Shaping a minibinder against ribosomal protein bS6

The target was bS6, a protein of the bacterial small ribosomal subunit, here from an unclassified member of candidate division Zixibacteria. Its binding site spanned a beta sheet and the neighboring loops and helices, mixing hydrophobic side chains with charged ones.

Target sequence: MRKYESTYILDPSLEANTIEERITKFNSTIISNGGNIIKLDRWGVRNLAYPIAGKSQGFYVLTLFEGKKETLVELERAYRLDEQVLRHLTIVLEKKQLKVLEKARESAPQA

The starting binder had 65 residues, with a strand between two helices: MSDEEIVKAFMEDFSEIFEKYKKEAKKEGFTYEELKFSFYIKGASEEVQKELDKEFKKLEKELNQ

Backbone model:
Amino acid sequence: MRKYESTYILDPSLEANTIEERITKFNSTIISNGGNIIKLDRWGVRNLAYPIAGKSQGFYVLTLFEGKKETLVELERAYRLDEQVLRHLTIVLEKKQLKVLEKARESAPQA
Amino acid sequence: MSDEEIVKAFMEDFSEIFEKYKKEAKKEGFTYEELKFSFYIKGASEEVQKELDKEFKKLEKELNQ
């Protein structure tokens, strides 16, 4: 089992229900493929330096999860198939760095 | 936008995340040696993807010191 922090960026014009539907879909993909959600952060709408399809903003979602290599493969496949996902970046975390990340998560402001 | 500008903009869009990890590593005294990135930009050319891969490999090396 490895830990991942995966950031994806959604179309900021999406209604709140649609954003939550996407979050649920990707979380379910993680769980269905042997993963477990540790933390999810909705960073919200932020400016993009590189516009995509005329959009200068994106809705950022950060998910800290653990899973197998296949868990990430299926999650990223789901991102690429979703027209509303503009970009994604996933960071694979080693055991040493997980301690620091978990500590930072506990001390971060709660929404 | 040129390929170079696209790469710079992509790195900028995630810079807050990179700075978070840099700051935390310094505080806790751990290394990023096993930190790896997986990424995708929808609609980017193969050349842009190659340049981003180079930048992320460079960043991995820098962060994993």

All structures and binding effects described here came from computation, and none was measured. Each step made one substitution in the best design so far and was judged against that design.

The first step, Ile6→Phe in the binder's first helix, was predicted to impair binding. The isoleucine had rested against the target's Tyr50, whereas the variant could not be placed with confidence. A rigid aromatic ring may have been too bulky there, and Ile6 stayed.

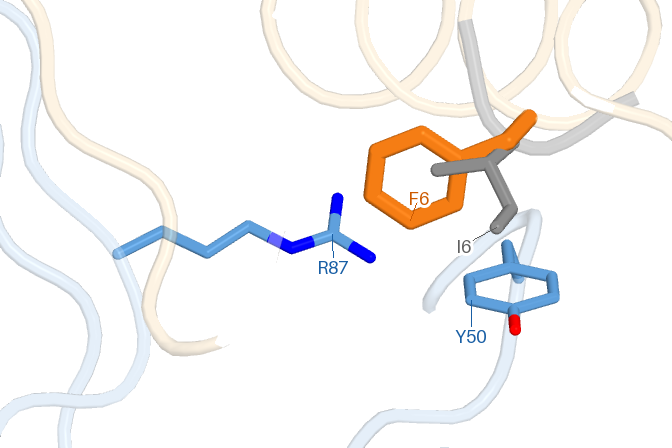
Ile6→Phe near the target's Tyr50 and Arg87, with the old side chain in gray, the new one in orange and target residues in blue. These views use one predicted model apiece and draw its polar contacts as dashes; some don't hold up in repeat predictions, and the text doesn't count them.

Phe14→His, in the same helix, underperformed in silico. The phenylalanine had lain on a largely nonpolar patch formed by the target's Thr7, Ile9 and Leu89. Histidine gave no reliable binding arrangement, perhaps because its smaller, polar ring suited that patch poorly.

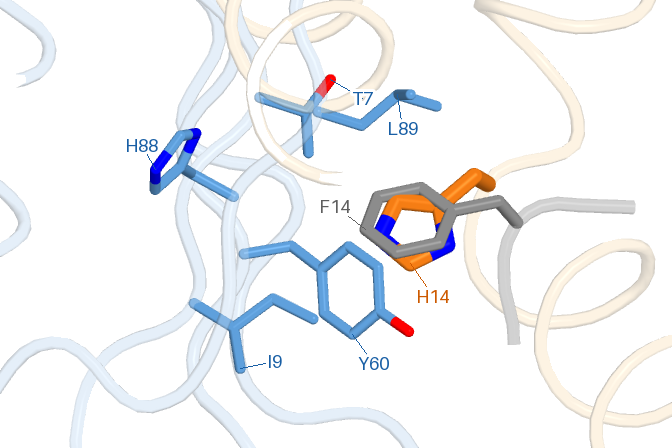
Phe14→His overlaid on the earlier pose, with the target's Thr7, Ile9, Tyr60, His88 and Leu89.

Tyr32→Gly, in the loop before the binder's strand, was predicted to boost binding. Tyrosine had touched the target's Gln97 and hydrogen-bonded to it through the backbone. Glycine instead formed a backbone hydrogen bond with the target's Lys96, while the binder's Glu33 came against the target's Glu94 and its Glu34 paired with that residue's backbone. Glycine's flexibility probably let the strand pairing extend. This became the best design so far.

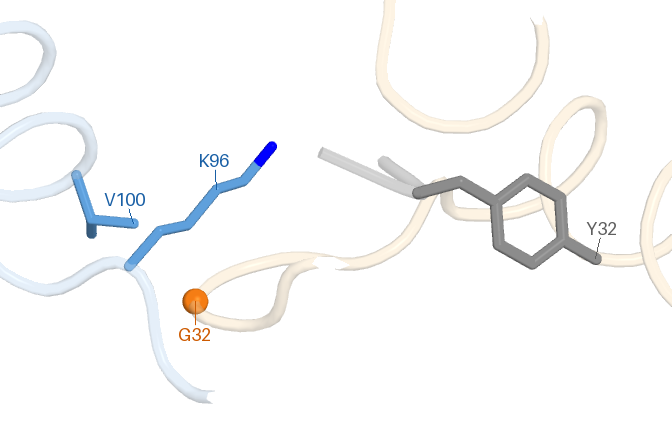
Tyr32→Gly beside the target's Lys96 and Val100, with the old binder overlaid on the new pose.

Leu35→Ile, on the strand, was predicted to be tolerated. Leucine had reached the target's Ile91 and Leu93, and its isomer kept only Leu93. Either hydrophobic shape apparently served, and with nothing gained, leucine remained.

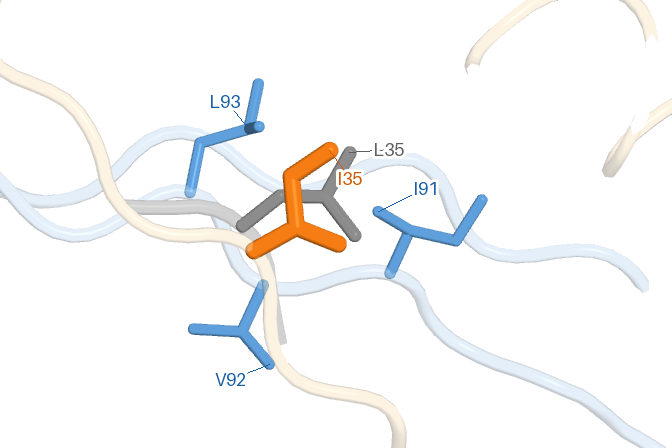
Leu35→Ile with the target's Ile91, Val92 and Leu93.

Glu12→Gln left predicted binding essentially unchanged and was not adopted. Both side chains leaned from the first helix onto the target's Ala49, suggesting that this contact did not depend on the negative charge.

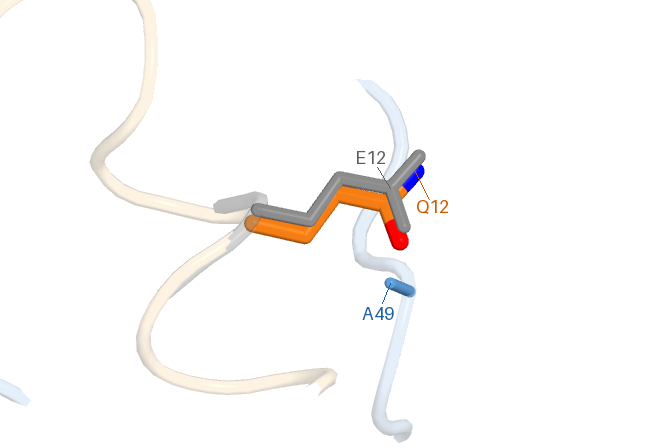
Glu12→Gln next to the target's Ala49.

Ala9→Ile was predicted to diminish binding. In the binder's first helix, alanine had fitted against the target's Ala49 and Tyr50, but isoleucine touched only Tyr50. The branched side chain may have kept the helix from nestling against this target loop, so alanine stayed.

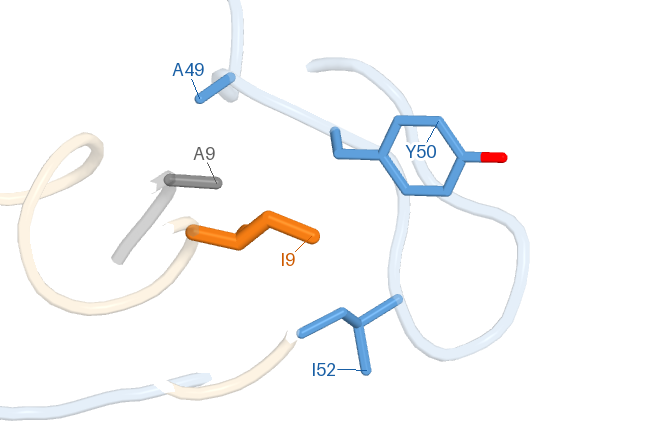
Ala9→Ile with the target's Ala49, Tyr50 and Ile52.

The neighboring substitution, Phe10→Val, was neutral in silico. The ring had lain against the target's Arg87, while valine met the target's Tyr50. Elsewhere, the binder's Ile41 picked up Arg87 and its Ile17 reached the target's Leu89, although its Phe14 lost the target's Thr7. Such gains and losses may have canceled out, and Phe10 was retained.

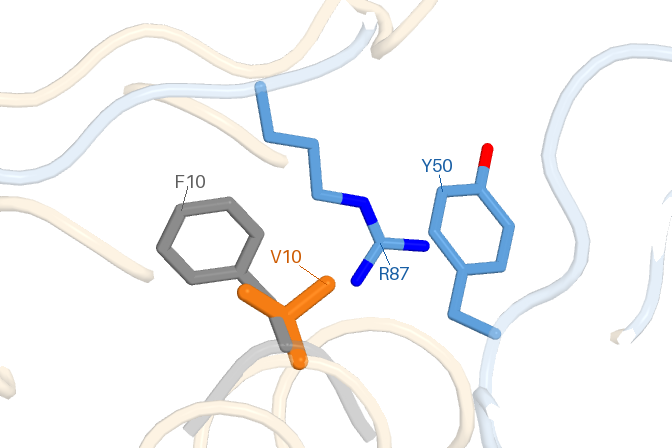
Phe10→Val with the target's Tyr50 and Arg87.

Tyr21→Asp, farther along the first helix, was predicted to be damaging. Tyrosine had hydrogen-bonded to the target's Glu5 and pressed against both that residue and Ile91. Aspartate gave up these interactions and put a negative charge near Glu5. Repulsion and lost packing were both plausible causes, and the substitution was dropped.

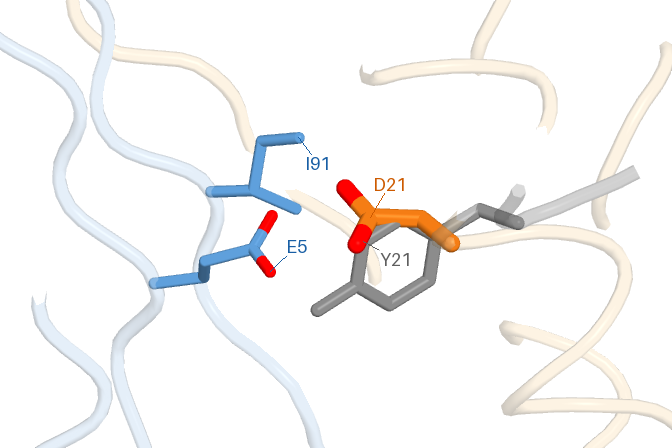
Tyr21→Asp with the target's Glu5 and Ile91.

Phe37→Leu, on the binder's strand, was predicted to impair binding severely. Phenylalanine had bridged the target's Leu89 and Ile91, but leucine reached only Ile91. The hydrogen bonds from the binder's Tyr21 to the target's Glu5 and from its Gly32 to the target's Lys96 also disappeared. The full ring seemed to support the wider interface, so it stayed.

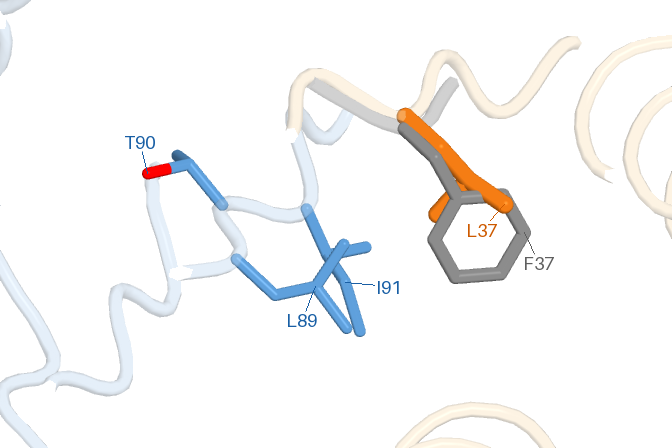
Phe37→Leu over the target's Leu89, Thr90 and Ile91.

Phe39→Tyr, in the loop after the strand, was predicted to be tolerated. Both rings merely grazed the target's His88 and Leu89, so the added hydroxyl apparently had little to offer or disturb. It was not carried forward.

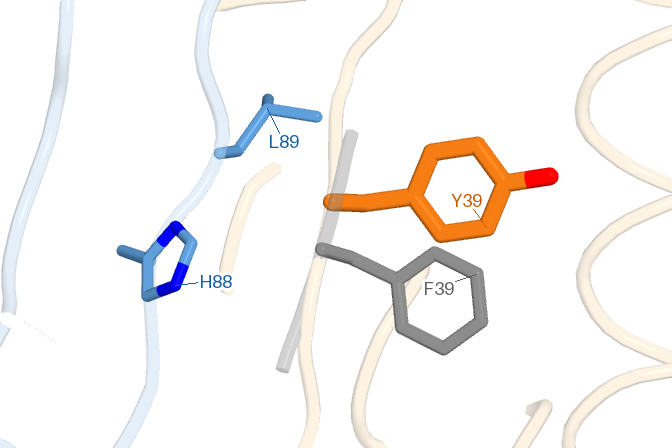
Phe39→Tyr near the target's His88 and Leu89.

Phe30→Tyr, in the loop before the strand, underperformed in silico and was discarded. Phenylalanine had sat against the target's Leu93, and tyrosine kept that contact while adding the target's Lys95. The contacts did not account for the decline.

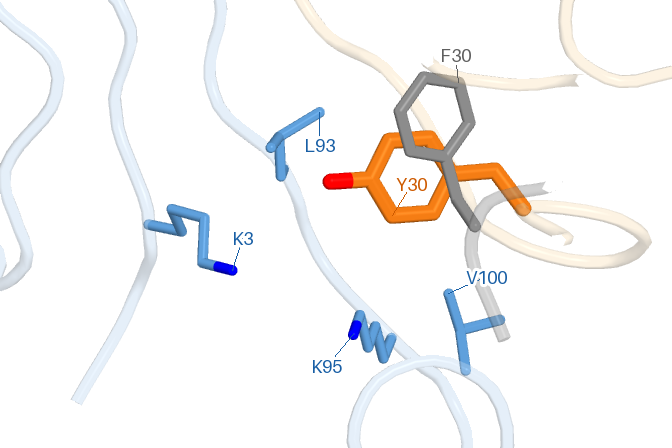
Phe30→Tyr with the target's Lys3, Leu93, Lys95 and Val100.

Asp13→Ala, in the first helix, was predicted to improve binding. Aspartate had touched the target's Leu48 and Ala49, hydrogen-bonded to the backbone of Ala49 and Tyr50, and formed a salt bridge with Arg87. Alanine kept only the hydrogen bond from its own backbone to the target's Tyr60. The binder shifted, bringing its Phe10, Glu12 and Tyr21 against the target's Leu89, Tyr50 and Leu93, respectively, while giving up some other packing.

Stripping water from a charged group costs energy, and aspartate's polar bonds may not have repaid that cost. The smaller side chain may also have let the helix settle differently. The variant, carrying Gly32 and Ala13, became the best design so far.

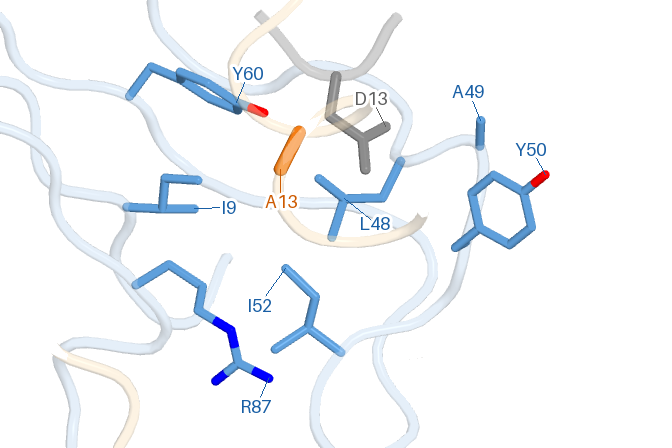
Asp13→Ala among the target's Ile9, Leu48, Ala49, Tyr50, Ile52, Tyr60 and Arg87.

Met11→Phe was predicted to be highly damaging and was rejected. This methionine in the first helix had made no consistent contact with the target, yet the variant had no dependable binding arrangement. Interface contacts offered no explanation, though the ring might have disturbed the binder's own fold.

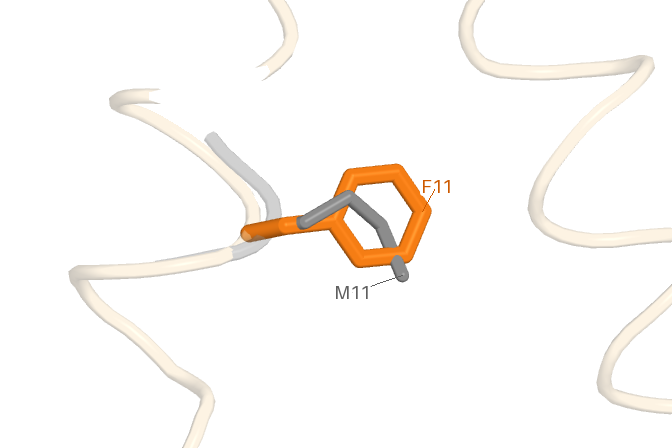
Met11→Phe, with no target residue close enough to draw.

Glu16→Gly was predicted to diminish binding. Glutamate had lain against the target's Trp43 and formed a salt bridge with its Arg46, while glycine made no lasting contact. Glycine also tends to destabilize helices, which may have compounded the loss. Glu16 stayed.

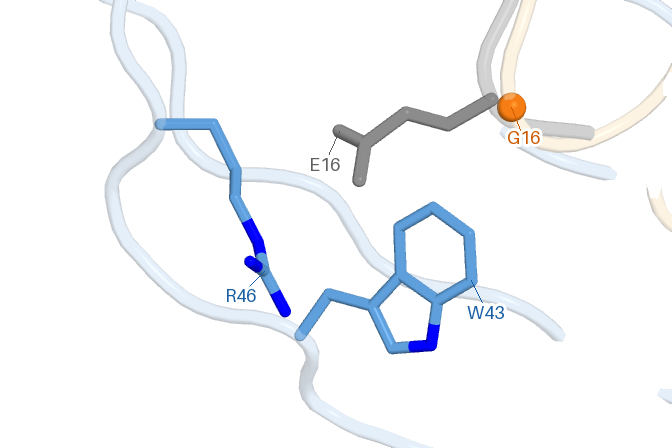
Glu16→Gly with the target's Trp43 and Arg46.

Ile41→Leu, in the loop after the strand, outperformed the best design so far in silico and replaced it. Both side chains rested on the target's Arg87, so the local contact did not explain the gain. Farther away, the binder's Gly32 and Glu34 regained backbone hydrogen bonds with the target's Lys96 and Glu94, and its Leu35 met the target's Leu93. Some packing by the binder's Phe10, Tyr21 and Phe30 was lost, but better strand pairing may have outweighed it.

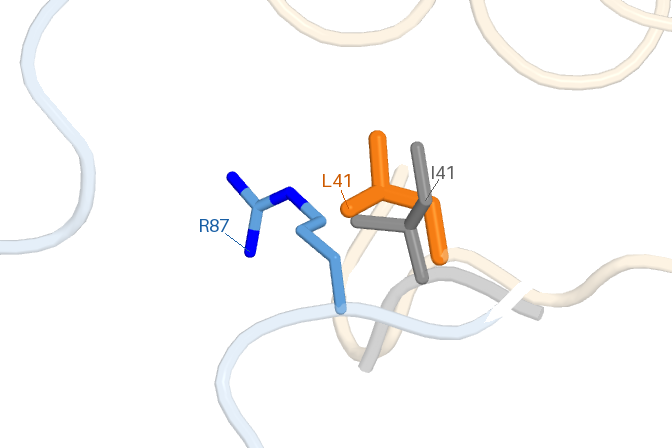
Ile41→Leu beside the target's Arg87.

Ile17→Tyr, in the first helix, was predicted to impair binding sharply. Isoleucine had fitted against the target's Thr7 and Trp43, whereas the tyrosine variant could not be positioned reliably. The space probably could not take a long ring with a polar tip, and isoleucine remained.

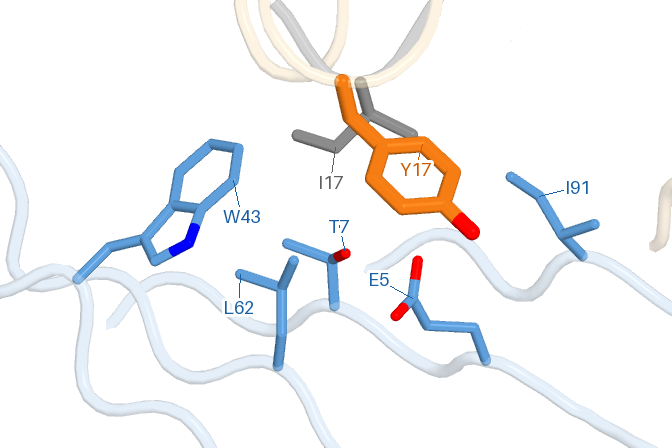
Ile17→Tyr overlaid on the earlier pose, with the target's Glu5, Thr7, Trp43, Leu62 and Ile91.

Lys58→Glu, in the second helix, was predicted to be neutral and was not kept. Neither side chain engaged the target consistently, which likely explained why reversing the charge mattered so little.

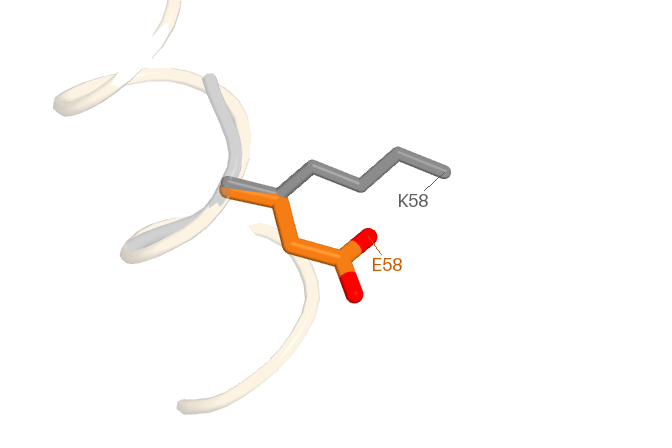
Lys58→Glu, with no target residue near enough to show.

Phe10→Leu underperformed by a wide margin in silico and was discarded. Like valine earlier, leucine traded the target's Arg87 for Tyr50, so that exchange alone could not explain the drop. This time the binder shifted, its Ala13 lost the hydrogen bond to the target's Tyr60, and its Phe14 left both Thr7 and Ile9 of the target. New packing by the binder's Ile6 and Tyr21 apparently did not compensate. Valine had been tried before Ala13 and Leu41 were present, so the difference could have reflected context as well as shape.

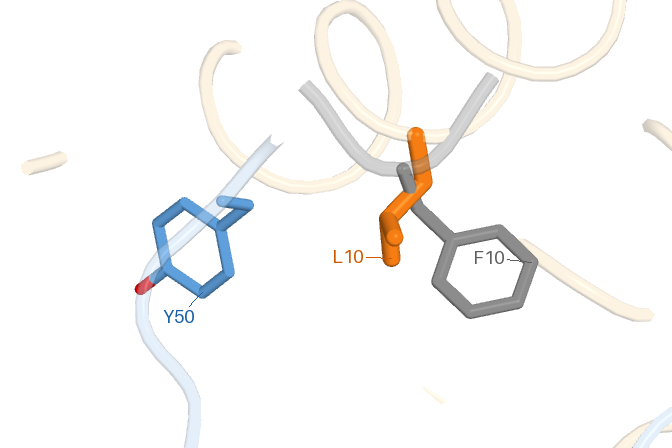
Phe10→Leu near the target's Tyr50, with the old binder overlaid on the new pose.

Glu47→Lys, in the second helix, was predicted to be tolerated. Neither residue made a persistent contact with the target, and the substitution was not adopted.

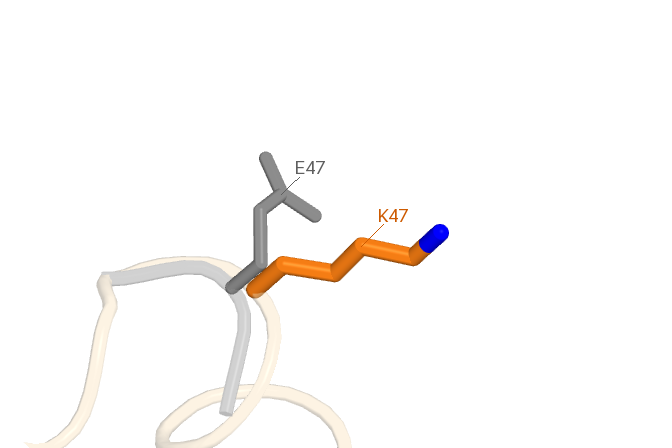
Glu47→Lys, with no target residue within drawing range.

The best design overall combined Tyr32→Gly, Asp13→Ala and Ile41→Leu. It far outperformed the starting binder in silico, and its interface was modeled with confidence.

Final sequence: MSDEEIVKAFMEAFSEIFEKYKKEAKKEGFTGEELKFSFYLKGASEEVQKELDKEFKKLEKELNQ

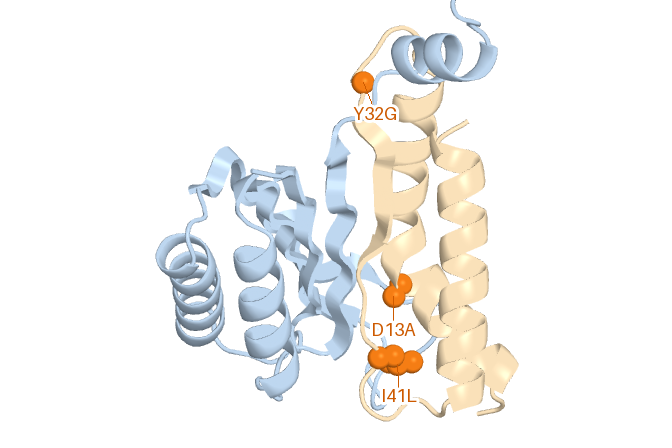
The whole final complex, with the target in pale blue, the binder in pale orange and the side chains that differ from the start as orange spheres.

For this target, the predictions favored a binder strand paired with the edge of the target's sheet from Thr90 to Lys96, approached through a flexible Gly32 and followed by Leu41 against the target's Arg87. Hydrophobic binder side chains covered the sheet's face: Phe14 on Thr7, Ile9 and Leu89, Ile17 on Thr7 and Trp43, and Phe37 on Leu89 and Ile91. Binder position 35 accepted leucine or isoleucine. Alanine was preferred at binder positions 9 and 13, near the target's Tyr50 loop. The favored polar side chains were the binder's Glu16, paired with the target's Arg46, and Tyr21, hydrogen-bonded to the target's Glu5.

The predictions argued against larger rings in place of the binder's Ile6, Met11 and Ile17, histidine at 14, glycine at 16, tyrosine at 30, leucine at 10 or 37, and a negative charge facing the target's Glu5. Binder positions 12, 39, 47 and 58 were indifferent to the substitutions tried.